A binder to this site on a Streptomyces DsbA family protein faced a problem of mixed chemistry. Leucines, an isoleucine and tyrosines on the target's helices and loops lay among acidic and basic side chains, so covering the nonpolar surface also meant accommodating nearby charges.

Target sequence: MDEPTAAGPAGTALDVWCELQCPDCHRAQSDLRALRERYGDVLEIRLRHFPLAKHKYAYSAAQAYEEAYAQGRADAYAEAVLARTDELGERGEALLLDVAGELGLDAEEFETALIDGRHLLAVDADQAEGKAIGVAGTPTYVIGGERLDGGKSQEGLRERIEEIADRLLGR

Starting nanobody: QVQLVETGGGLVQPGGSLRLSCTASGFTYEIQLMTWYRQAPGKQRELVAVILNTFNRKNYTDSVRGRFTISRDNTKNMVYLQMNSLKPEDTAVYYCNVNVDDSWGQGTQVTVSS

Folding the sequences together gives this model.
């Protein structure tokens, strides 16, 4: 008789308010990888959508991320698109579909999800929550109730996130 | 910076229709996402409908799906909300919003009453 898996203990979450056409969100990826390596499963890193008005394909990329999430490849998808933000600006949704194909995702379902708008409400809800808590640019980090603006500089931010995470985890 | 003007509200009987309009001005970037929200007295503002400029992709909250239609005219920077089969629970101040900042207009009152 297997005991049902209980919900894990109240974990520490790092919300990263981000959009996939943002070069600063690309620059943040090395710090996020370092945080994943240091904390493993005890720090949940969550992408929260905050499409910037100046980036023509930010909403399309957010919808694509949600479909990649539904297909189990969210982190790989975000990394691949963020590595190619200039190309996203030039090619738009053609790049988003190419990345889905490169990752072996269901391309027909992926394209349908972009067209039928199934993820738009989730994207709008994230953006609205970000605005309500004072997010004004990307990336913006939220951990332990503290908001950290990474849109102009990443300097010192990983260290601050680690300080907060260590405190919340009792380290 | 962004200015939003909602019009078209009014008093209507249950089962009736109204068409709301929103004009946006003062923006720096092409508006990609336009939304309608509503706020009933004593309640929080809630999302009603969204429309994305790319191919006019749309979605609706469940309570209005099939009754409301969002549309936009990019040449006039206008967004519309056609509201059919109105119910008393649709009574609210309706606001449009755009993705470029946290600006709000004064809204337009919709009252559905017998």

None of these binders was made or assayed, and all structures and binding effects are predictions. Residues are numbered sequentially along each chain, not by an antibody scheme. A script chose the mutations, all in the binder, and each mutant was compared with the parent, the best design up to that point.

## Mutant 1: T35N/L52W/F55W

In CDR2, L52 lay against target Y59 and L120, and F55 grazed target E93; T35 in CDR1 grazed target D124. With all three replaced, predicted affinity fell sharply. No reliable pose emerged. Tryptophan may have crowded the space around position 52, but no mutation was isolated.

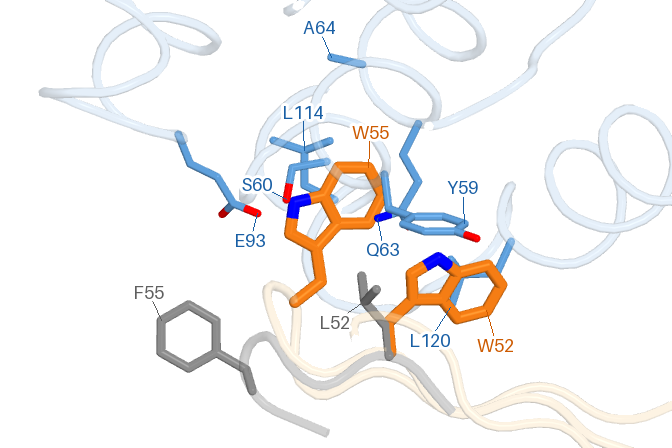
L52W and F55W overlaid on the parent's pose near target Y59, E93 and L120, with old side chains gray, new ones orange and target residues blue. These views use one predicted model apiece and draw its polar contacts as dashes; only those that persist from model to model count as bonds in the text.

## Mutant 2: Y29Q/L33K/V100I

In CDR1, Y29 touched target A53 and K54, and L33 touched target Y59 and D124; V100 in CDR3 also met A53. Predicted binding was much weaker, and the binder could not be placed with confidence. Lysine might have paired with D124, but burying its charge beside the tyrosine ring could have cost more.

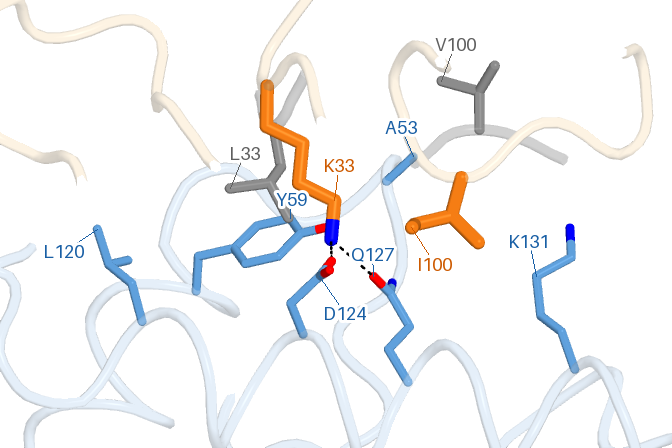
L33K and V100I with target A53, Y59, D124 and K131.

## Mutant 3: L33F

Alone, L33F put an aromatic ring where leucine had met target Y59 and D124. The mutant underperformed badly in silico and had no trustworthy pose. Since both side chains are nonpolar, size or shape was the likely problem.

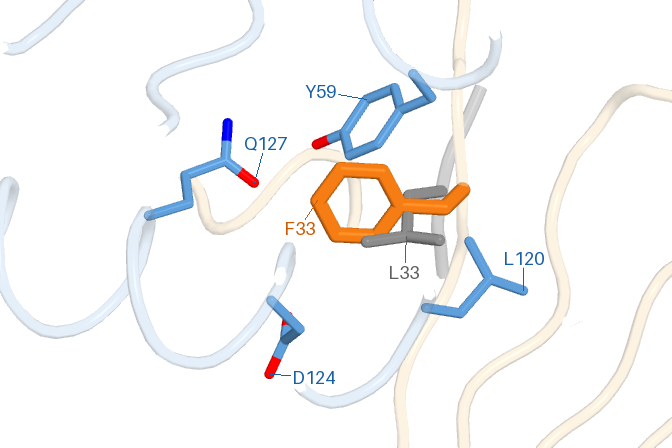
L33F overlaid on the parent's pose beside target Y59 and D124.

## Mutant 4: L52Y/N59D/D101S

Binder L52 contacted target Y59 and L120. Binder N59 hydrogen-bonded to the target's G117 backbone and touched L121, while the D101 backbone bonded to target K131. The mutations were predicted to weaken binding greatly, leaving the pose uncertain. Added bulk at 52 or aspartate's lack of a side-chain hydrogen-bond donor at 59 could have contributed.

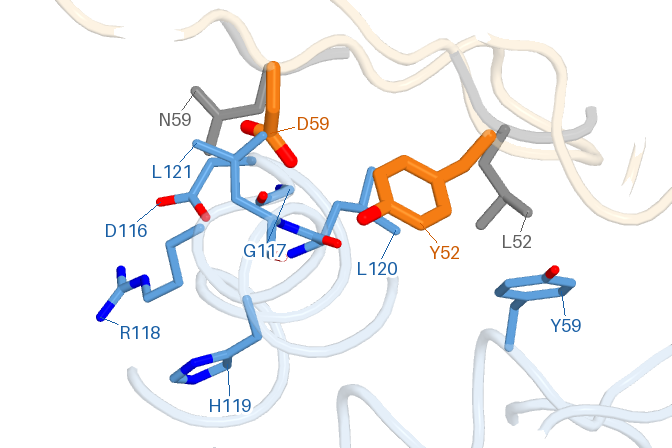
N59D and L52Y overlaid on the parent's pose near target Y59, G117, L120 and L121.

## Mutant 5: T54Q

T54Q lengthened a CDR2 residue that had only brushed target E93. Predicted affinity rose, and this mutant became the parent. Q54 reached target K56 and binder F55 settled against E93, although V100 lost its packing with target A53. The longer polar side chain probably spanned a gap that threonine could not.

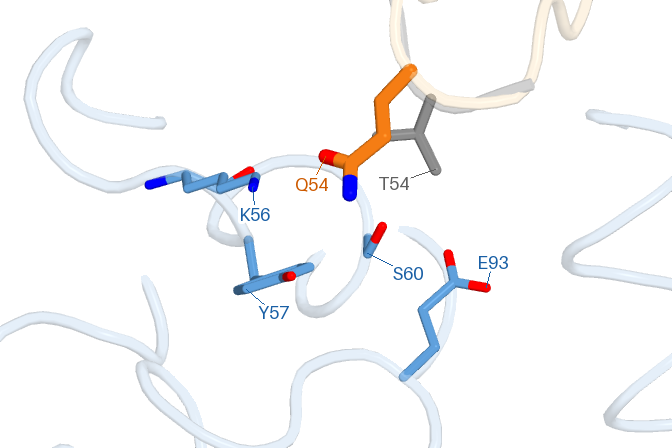
T54Q with target K56, Y57 and E93.

## Mutant 6: Q54E

Q54E gave a negative charge to the residue resting on target K56. Predicted binding was essentially unchanged, so glutamine stayed. E54 touched target Y57 and hydrogen-bonded to S60, but lay against the like-charged E93. Elsewhere, binder T35 and N99 gained hydrogen bonds to target D124, while F55 and N99 lost packing. Gains and costs may have cancelled.

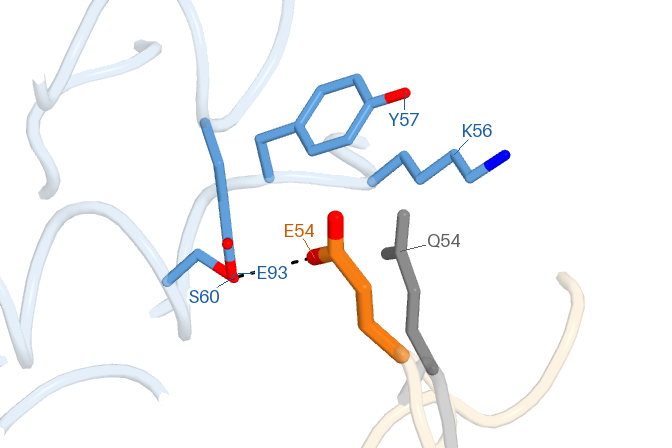
Q54E among target K56, Y57, S60 and E93.

## Mutant 7: Y29D/F55G/V100G

Y29 rested on target A53 and K54, F55 rested on E93, and V100 skimmed A53 and K131. The mutant outperformed the parent in silico and replaced it.

D29 kept the tyrosine's partners, and G55 made no lasting contact. The G100 backbone took over the bond to target K131 from D101, and binder N99 shifted from target Y59 to A53. Aspartate may have suited the nearby lysine, and glycines may have let the loops relax, but the credit could not be divided.

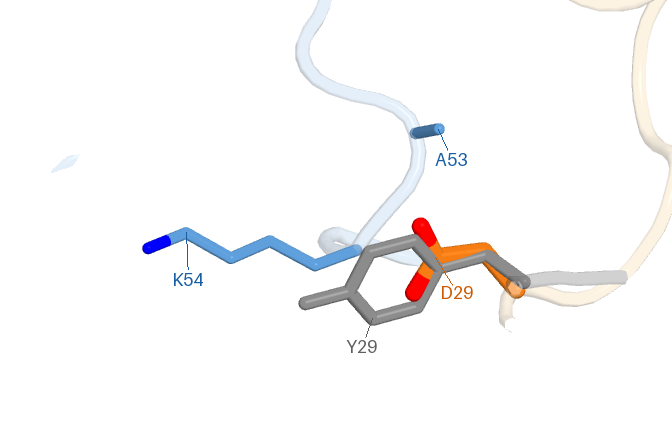
Y29D beside target A53 and K54.

## Mutant 8: T35V/N99D/G100R

T35 lay at the edge of target D124, N99 touched A53, and the G100 backbone bonded to K131. Predicted affinity fell steeply, with no dependable pose. Possible causes included an arginine near target K131 and an aspartate near D124, both pairings of like charges.

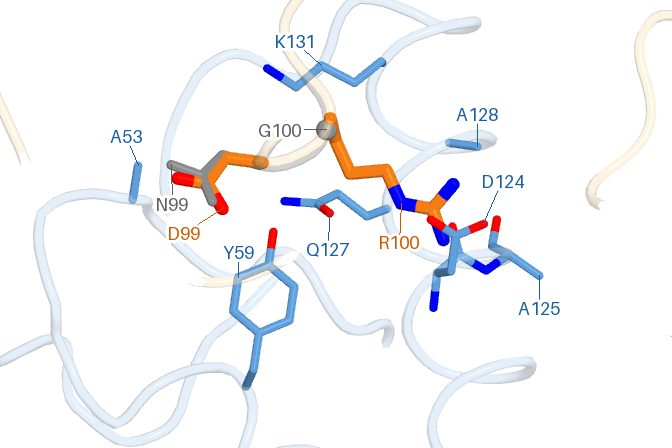
G100R and N99D overlaid on the parent's pose near target A53, D124 and K131.

## Mutant 9: R57L

R57 in CDR2 formed a salt bridge with target E93, hydrogen-bonded to the L114 backbone and lay along L114 and I115. R57L was expected to be a far weaker binder. Leucine retained only the I115 contact, and binder D29 lost target K54. Arginine's long stem and charged tip had apparently served together, and leucine could mimic only part of the stem.

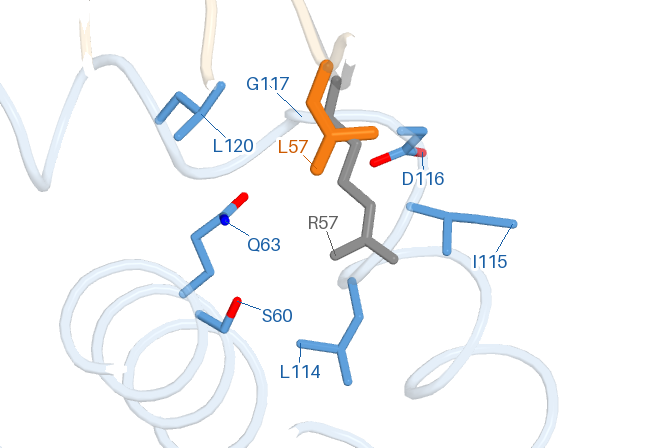
R57L with target L114 and I115.

## Mutant 10: D29H/L52T/K58F

D29 touched target A53 and K54, L52 touched Y59 and L120, and K58 in CDR2 lightly met D116, G117 and L120. The mutant underperformed severely in silico, and its placement was unresolved. Threonine may have left the nonpolar patch underfilled, though either accompanying mutation could have been responsible.

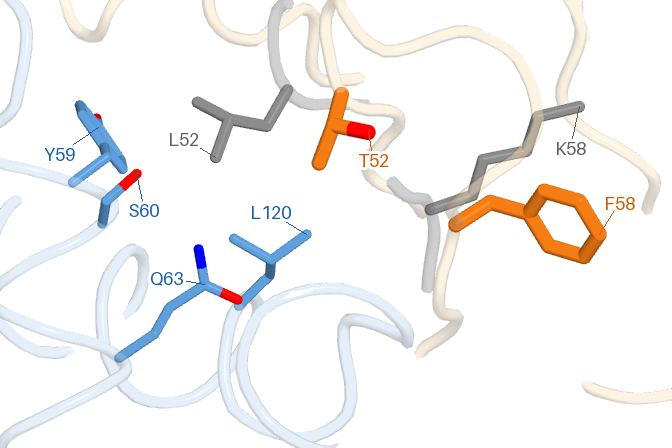
L52T and K58F with target Y59, Q63 and L120.

## Mutant 11: L33I

L33I exchanged the leucine against target Y59 and D124 for its isomer. Predicted binding was far weaker. I33 kept Y59 but lost D124; binder V50 also lost D124, and D29 lost target K54. Branching closer to the backbone seemed enough to disturb the fit.

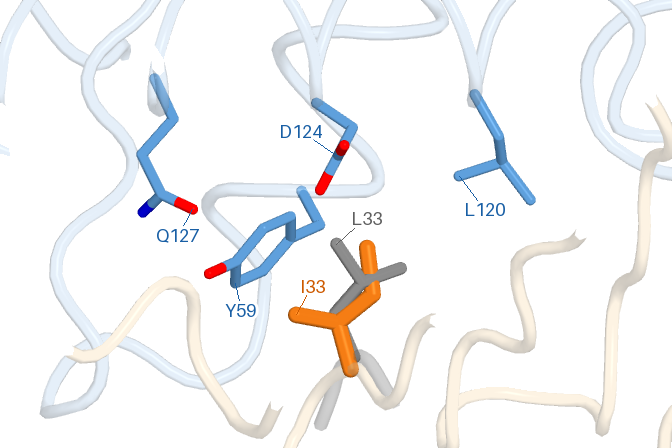
L33I with target Y59 and D124.

## Mutant 12: T35R/Q54D/D102E

T35 grazed target D124, Q54 now rested on target Y57, and D102 in CDR3 grazed K131. Predicted affinity dropped substantially.

R35 formed a salt bridge with D124 and a hydrogen bond to target Q127, but framework Y37 lost its bond to D124 and framework L47 left target L121. The shorter D54 had no persistent partner, and E102 remained peripheral. The new salt bridge may have come at the expense of established contacts.

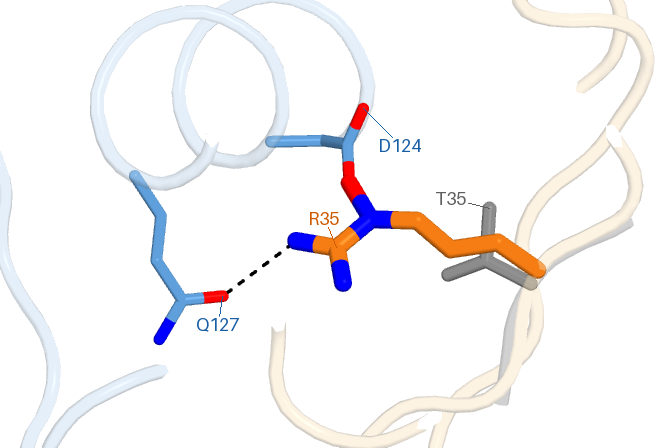
T35R with target D124 and Q127.

## Mutant 13: D29L/L33F/G100E

D29 contacted target A53 and K54, L33 contacted Y59 and D124, and the G100 backbone bonded to K131. This combination was predicted to weaken binding markedly and gave no credible pose. L33F had been damaging alone in an earlier parent, so little could be inferred about the other mutations.

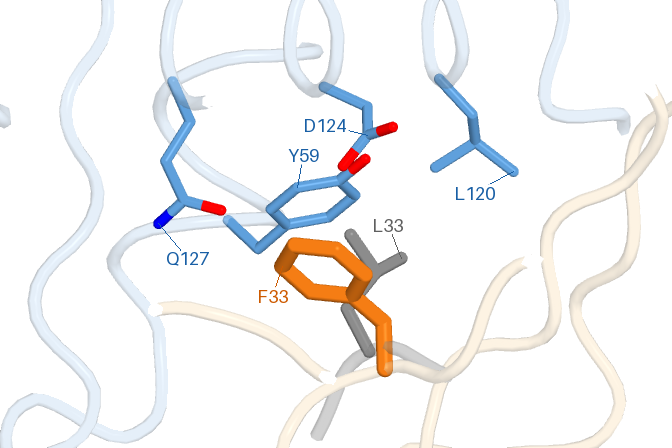
L33F near target Y59, L120 and D124.

## Mutant 14: L33M

L33M offered target Y59 and D124 a flexible, unbranched side chain in place of leucine. Predicted binding was weaker. Methionine kept both partners, so the contacts did not explain the loss; it may have filled the space less snugly.

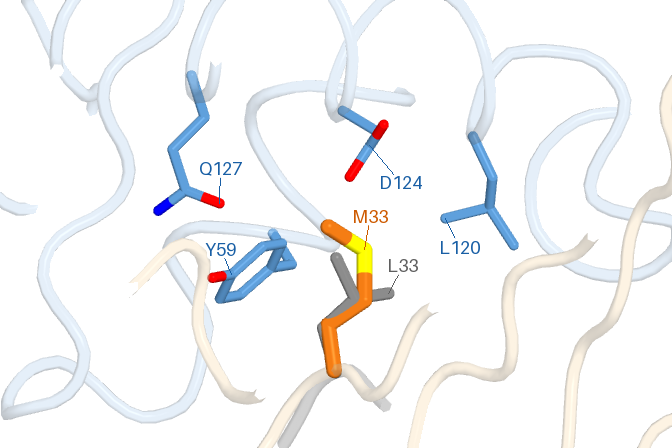
L33M with target Y59 and D124.

## Mutant 15: L33Q

L33Q brought an amide to the leucine's place against target Y59 and D124. The mutant was expected to be a much weaker binder, and its pose was indeterminate. Together with the other variants, this suggested that the position needed both leucine's shape and its nonpolar character.

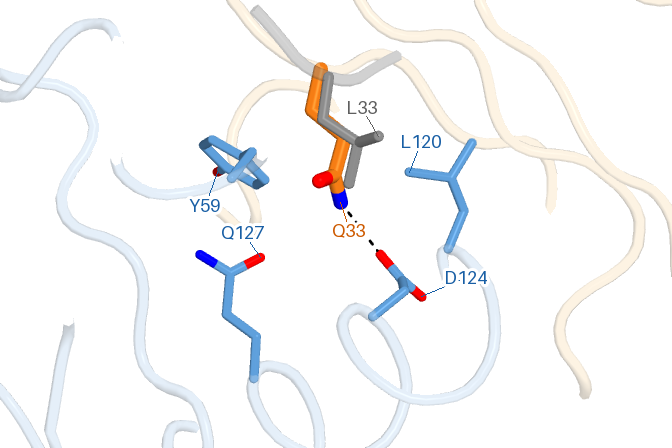
L33Q beside target Y59, L120 and D124.

## Mutant 16: N56D

N56D added a charge at a CDR2 position with no stable target contact. Predicted affinity stayed about level, and the parent was kept. D56 likewise found no partner, which probably explained the indifference.

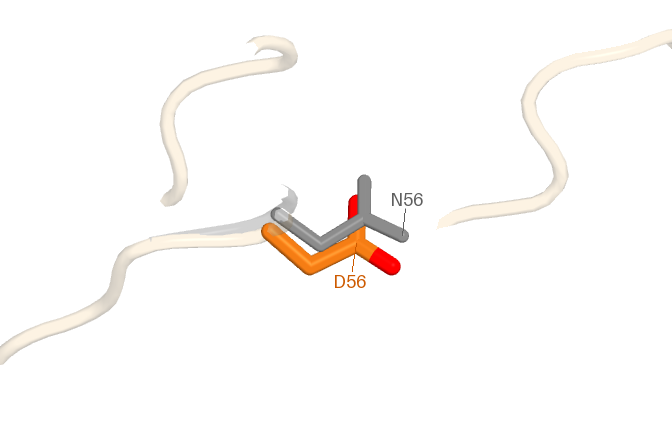
N56D, with no target residue near enough to be drawn.

## What the target favored

The best design was mutant 7, carrying Y29D/T54Q/F55G/V100G. Its predicted binding was far stronger than the starting nanobody's, and its interface was modelled with confidence.

Final nanobody: QVQLVETGGGLVQPGGSLRLSCTASGFTDEIQLMTWYRQAPGKQRELVAVILNQGNRKNYTDSVRGRFTISRDNTKNMVYLQMNSLKPEDTAVYYCNVNGDDSWGQGTQVTVSS

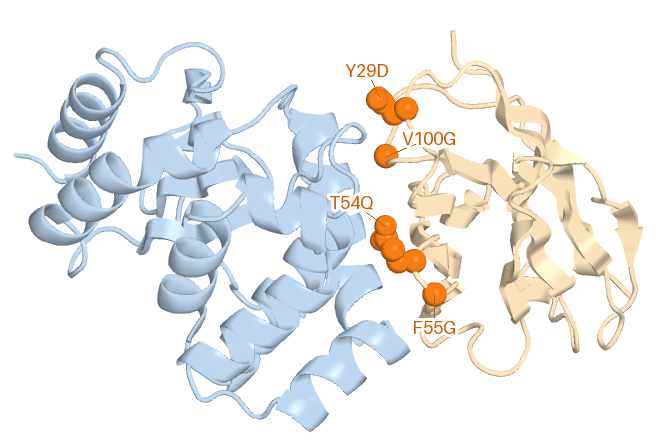
The final complex, with the target pale blue, the binder pale orange and side chains that differ from the start as orange spheres.

The predictions favored a closely fitted nonpolar center, with binder L33, L47, V50 and L52 covering target Y59, L120 and L121. Position 33 preferred leucine to every alternative tried. Position 52 may have been similarly strict, but it was never changed alone.

Around that center, position 57 called for arginine's ability to reach target E93 and the L114 backbone. Binder Y37 hydrogen-bonded to target D124, binder N59 to the G117 backbone, and binder Q32 to the A53 and H55 backbones; none was tested individually. At the rim, the predictions favored a long polar side chain at 54, either glutamine or glutamate, and, as a group, aspartate at 29 with glycines at 55 and 100.

They argued against reshaping the central leucine or making it polar, against a purely nonpolar substitute for R57, and, more tentatively, against adding a salt bridge that displaced existing contacts.